# Substitutions in a minibinder against organic hydroperoxide resistance protein-like 2

The target was organic hydroperoxide resistance protein-like 2 from Staphylococcus epidermidis.

Target sequence: MTNSIYSTTMISNGGRDGRVFSPDNTFVQSLATPKEMGGQGGNDTNPEQLFAAGYSACFNSALSLILSQNKISDANPEVEITIELLKDDTDNGFKLGADIKVTLENMSQQDAEKFVEQAHQFCPYSKATRGNIDVQLDVTAQ

Starting binder sequence: QSVEDMTNAQLERRIRYLERRIERTIQQLLAAQRAGAPHREIKRIYKRLMELAFQLMLAQTQLAENRARAQ

Here is the predicted structure of the unmutated complex.
Amino acid sequence: MTNSIYSTTMISNGGRDGRVFSPDNTFVQSLATPKEMGGQGGNDTNPEQLFAAGYSACFNSALSLILSQNKISDANPEVEITIELLKDDTDNGFKLGADIKVTLENMSQQDAEKFVEQAHQFCPYSKATRGNIDVQLDVTAQ
Amino acid sequence: QSVEDMTNAQLERRIRYLERRIERTIQQLLAAQRAGAPHREIKRIYKRLMELAFQLMLAQTQLAENRARAQ
């Protein structure tokens, strides 16, 4: 067992048309099948959206730490992650893909690319997915 | 000192130093959590831990790059 510094638990009932919730109900999200998959859509979430939400927040946190360590406070990082559900040709099932779009201000394109690559190395979501899913990076310095 | 300016021996020593500091900082965090320390103190220790982890990654990456270049 590695040293765990934080743990959190979520419970799922009812699959893609059910709910996910914490044991103490402080986090509760209803799920619905999106229109693209033949469902009703609406405001409910889905596993791909939850993955994108977690990944974008985690990536931004990693990037923000890196910027702070380089004494950069005016970059205003914005991380946009698109999660795709893709056909997996290796087993005829499905897999995730990720497109990561990062916008940074007040720096060169070269510096922006360096910091985003460091964030991609440091981010726990990136580490968890490396070697398993296709991740595309698109970095824009403004 | 920037990791790009370090010899492999210096990087190896820095990596060992950071690994020891990370382990001690993890123990500080766990102890503060068990003691119910103020949230501000726990946040400070956590932030320090993440900073150390980032510096470790920089040193490990540089050492790996240096070794790949020497092949």

All structures and binding effects described here were predicted by computation, and none was measured.

## E to W at position 51, Q to N at position 55

Changing E to W at position 51 and Q to N at position 55, in the binder's second helix, was expected to leave affinity about the same. W51 lay against target Q69, as E51 had, and added a hydrogen bond to it. The shorter amide of N55 preserved the existing bond to Q69, and binder M50 gained packing against target L65. These added contacts brought no evident benefit, and the starting design was retained.

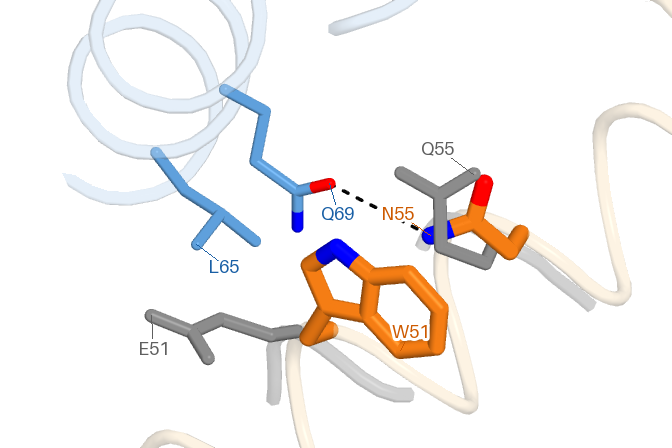
E to W at position 51 and Q to N at position 55, with old side chains gray, new ones orange, and target L65 and Q69 blue. Here and below, any dashes link polar atoms that lie close in one sampled model; some don't hold up in repeat predictions, and the text doesn't count them.

## Q to L at position 33, E to F at position 51

A variant with Q to L at position 33 and E to F at position 51 was expected to reduce affinity. It could not be placed reliably on the target, so its contacts were unknown. Q33, in the binder's first helix, had hydrogen-bonded to the backbone of target I5, which a leucine side chain cannot do. Since position 51 had already tolerated an aromatic ring, position 33 seemed the likelier cause.

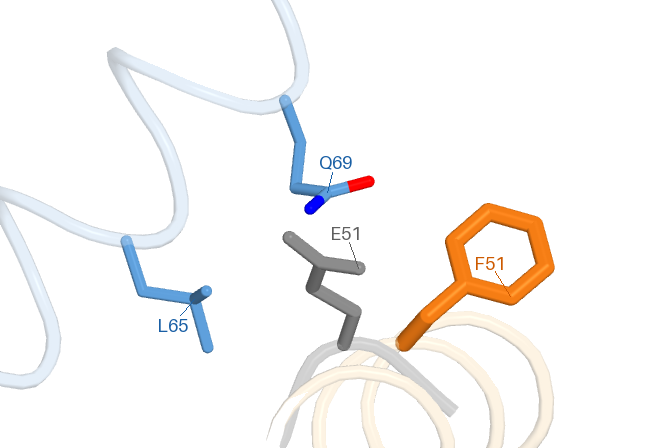
E to F at position 51, with target L65 and Q69.

## Q to I at position 33, A to V at position 53

Reduced affinity was expected from Q to I at position 33 with A to V at position 53. Again, no trustworthy complex emerged. Isoleucine removed the amide that had bonded to target I5, while valine added a branched side chain where alanine had met target F122. Either substitution could have been responsible.

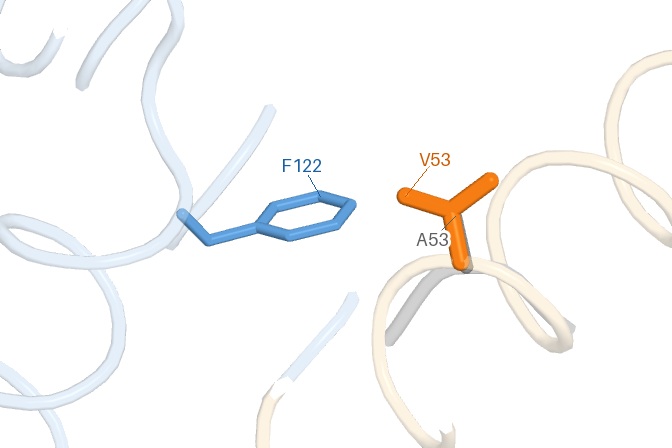
A to V at position 53, with target F122.

## M to I at position 50, E to T at position 51, F to W at position 54

Together, M to I at position 50, E to T at position 51 and F to W at position 54 were expected to reduce affinity. I50 settled against target F122, which M50 had only grazed. W54 kept the contacts of F54 with target I66, Q69, Q118 and F122, and added L65. However, the short T51 scarcely reached target Q69, and binder Q55 lost its hydrogen bond to that residue. The losses around Q69 may have outweighed the extra hydrophobic contact.

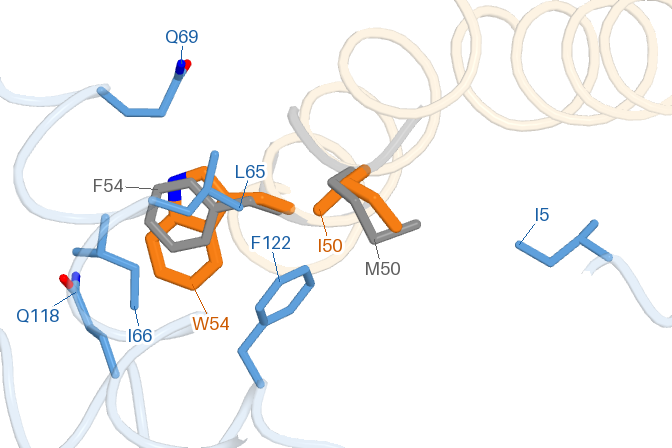
F to W at position 54 and M to I at position 50, with target I5, L65, I66, Q69, Q118 and F122.

## Q to Y at position 33, M to H at position 57

Pairing Q to Y at position 33 with M to H at position 57 was expected to reduce affinity. The binding geometry was too uncertain to interpret. The flexible M57 had lain across target Q118, Q121 and F122, a surface that a polar ring might fit less well. Tyrosine, meanwhile, replaced the amide that had bonded to target I5, so the cause remained ambiguous.

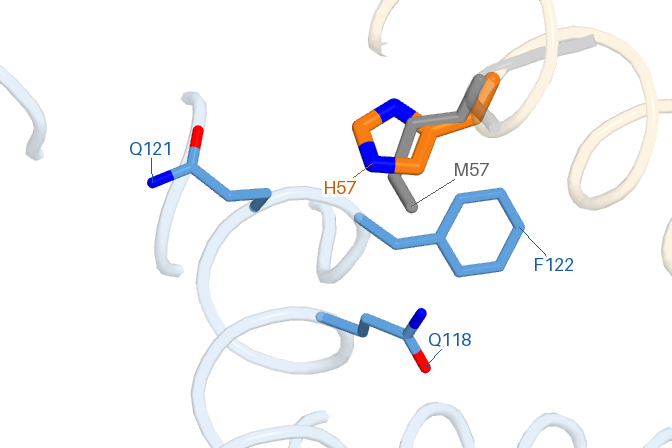
M to H at position 57, with target Q118, Q121 and F122.

## L to N at position 30, Q to N at position 55

Little change in affinity was expected from L to N at position 30 and Q to N at position 55. Both residues at position 30 merely brushed target S4, and N55 maintained the hydrogen bond to target Q69. Binder Q33 lost its bond to target I5 without apparent cost, suggesting that this bond alone did not explain the earlier results at position 33. The starting sequence remained the best design so far.

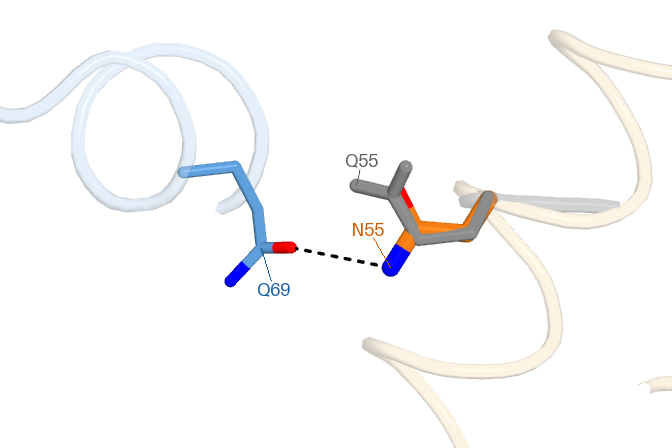
Q to N at position 55, with target Q69.

## Q to R at position 60, T to N at position 61

The substitutions Q to R at position 60 and T to N at position 61 were expected to enhance affinity. T61 had hardly reached target Q121, whereas N61, whose polar group extends farther from the backbone, formed a hydrogen bond with it. Position 60 made no lasting target contact before or after, so the new bond was the plausible explanation, although it was not tested alone. Both substitutions were carried forward.

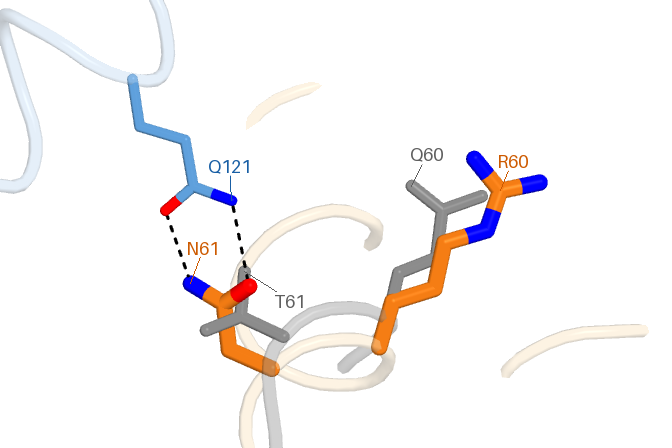
T to N at position 61 and Q to R at position 60, with target Q121.

## F to Y at position 54, Q to H at position 55

Introducing F to Y at position 54 and Q to H at position 55 was expected to enhance affinity over the best design so far. Y54 preserved the ring's packing against target I66, Q69, Q118 and F122 and added hydrogen bonds to target N70 and Q118. A hydroxyl-bearing ring appeared well suited to this hydrophobic patch bordered by amides. H55 kept the bond to target Q69, and binder E51 gained one to the same residue. The pair was kept.

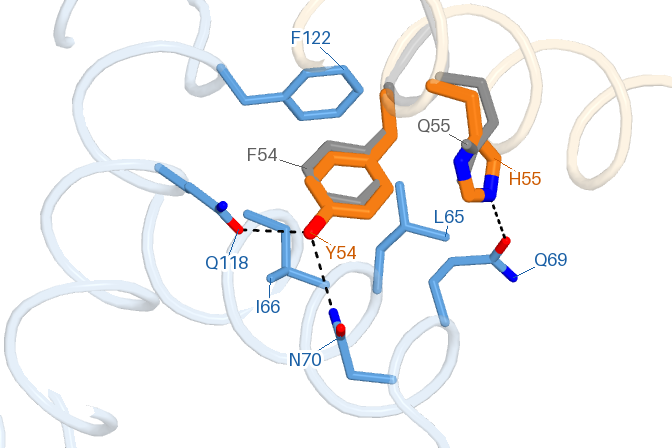
F to Y at position 54 and Q to H at position 55, with target L65, I66, Q69, N70, Q118 and F122.

## R to E at position 24, I to L at position 26

Affinity was expected to hold roughly steady with R to E at position 24 and I to L at position 26. The charge reversal fell at a site without persistent target contact, and L26 rested against target N3 as its isomer had. Binder L30 lost its packing against target I5 with no clear penalty. Neither substitution was adopted.

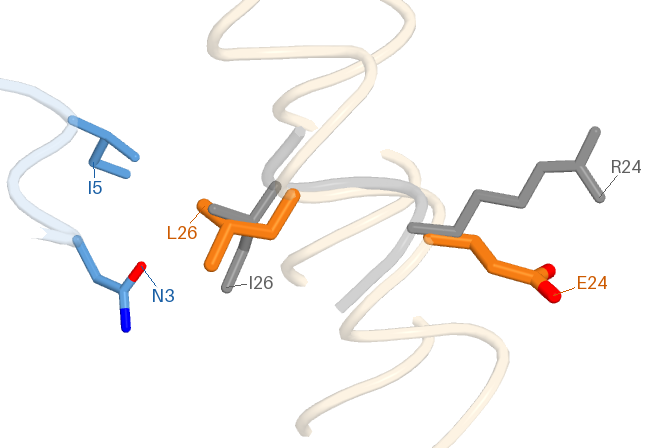
I to L at position 26 and R to E at position 24, with target N3 and I5.

## R to A at position 40, E to R at position 41, L to F at position 52

The variant combining R to A at position 40, E to R at position 41 and L to F at position 52 was expected to leave affinity essentially unchanged. None of these positions engaged the target consistently in either form. Elsewhere, binder M50 gained contact with target L65, while binder I26 and L30 lost theirs with target N3 and I5, respectively. The variant was set aside.

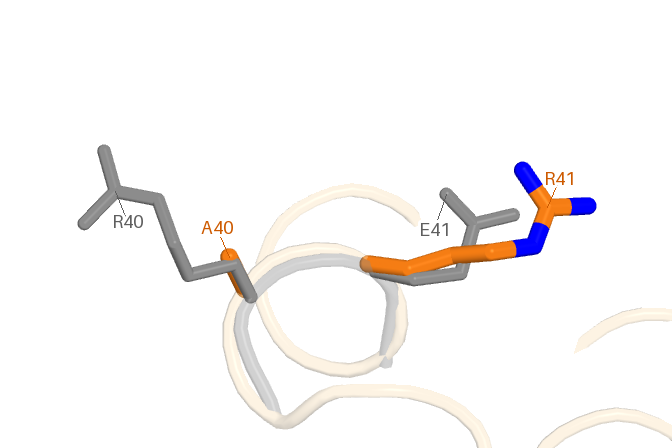
R to A at position 40 and E to R at position 41, with no target residue near enough to draw.

## Y to F at position 54, H to N at position 55, Q to R at position 62

Changing Y to F at position 54, H to N at position 55 and Q to R at position 62 was expected to reduce affinity. F54 retained the packing but, lacking a hydroxyl, lost the bonds to target N70 and Q118. N55 only skimmed target Q69, and binder E51 also lost its bond there. Binder L49 replaced L30 against target I5, while position 62 remained outside the interface. The depleted hydrogen-bond network probably explained the decline.

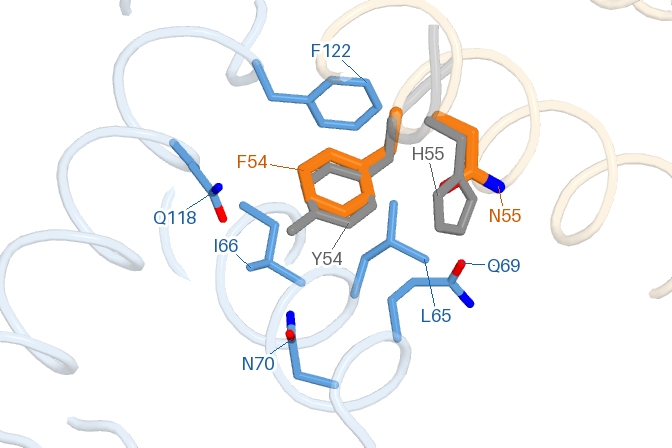
Y to F at position 54 and H to N at position 55, with target L65, I66, Q69, N70, Q118 and F122.

## R to E at position 24, I to V at position 42

No appreciable shift in affinity was expected from R to E at position 24 with I to V at position 42. Neither site had a stable target contact before or after. The packing of binder L30 against target I5 disappeared and again seemed dispensable. The best design so far was unchanged.

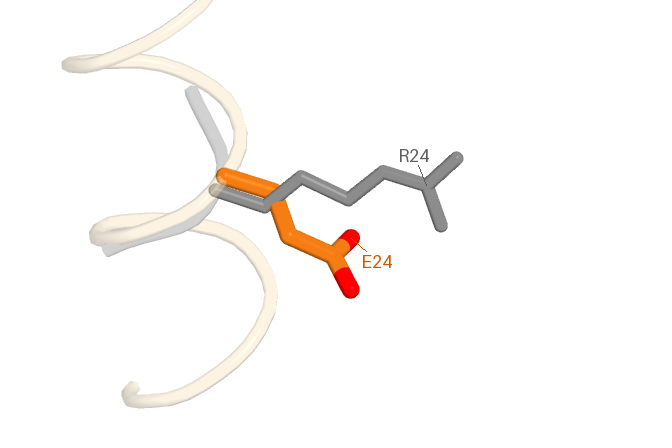
R to E at position 24, with no target residue close enough to show.

## E to R at position 41, I to L at position 45, A to E at position 53

Combining E to R at position 41, I to L at position 45 and A to E at position 53 was expected to enhance affinity slightly. E53 lay against target F122 as alanine had, perhaps through its methylene groups, so the site could hold a longer side chain. Positions 41 and 45 still made no sustained target contact. The contacts did not explain the small gain, but all three substitutions were carried forward.

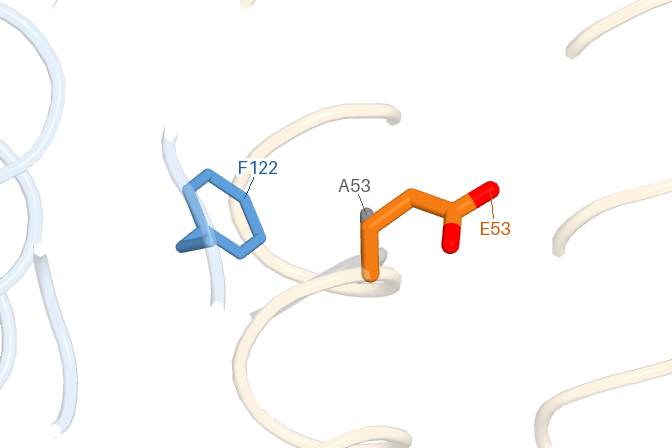
A to E at position 53, with target F122.

## Y to F at position 54, N to T at position 61

Reverting Y to F at position 54 and N to T at position 61 was expected to reduce affinity. The aromatic packing survived, but position 54 lost its bonds to target N70 and Q118, and T61 no longer engaged target Q121. This supported a role for these polar contacts without separating their contributions. The reversions were discarded.

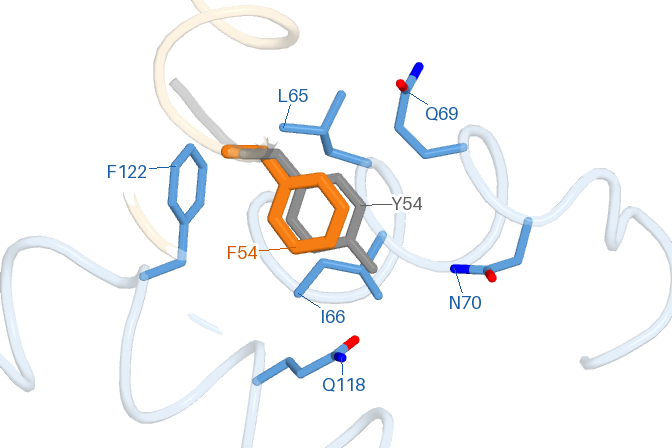
Y to F at position 54, with target L65, I66, Q69, N70, Q118 and F122.

## The final design and the target's preferences

The best design overall carried R41, L45, E53, Y54, H55, R60 and N61. Together, these substitutions were expected to enhance affinity greatly over the start, although confidence in the modelled interface was only moderate.

Final binder sequence: QSVEDMTNAQLERRIRYLERRIERTIQQLLAAQRAGAPHRRIKRLYKRLMELEYHLMLARNQLAENRARAQ

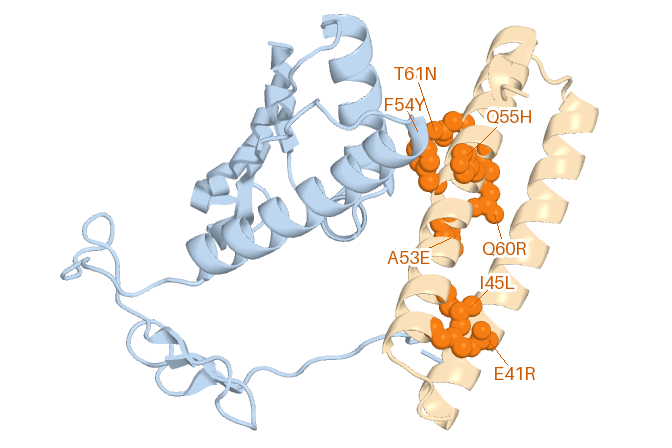
The final complex, with the target pale blue, the binder pale orange and side chains that differ from the start as orange spheres.

The predictions favored a second binder helix that combined packing with hydrogen bonds to the amide side chains on the target's helices. The preferred arrangement placed tyrosine at position 54, asparagine at position 61 facing target Q121, and hydrogen-bonding side chains at positions 51 and 55 facing target Q69. Binder M50 covered target L65, while binder E53 and M57 met target F122. At the target's N-terminal loop, binder L29 and Y46 packed against I5 and binder Q33 bonded to its backbone; the contacts of binder I26 and L30 appeared less important.

The predictions disfavored variants that removed the hydroxyl at position 54, gave up hydrogen bonds to target Q69, or put hydrophobic or aromatic residues at position 33, although each of these changes came with others. Substitutions confined to sites away from the interface made little predicted difference.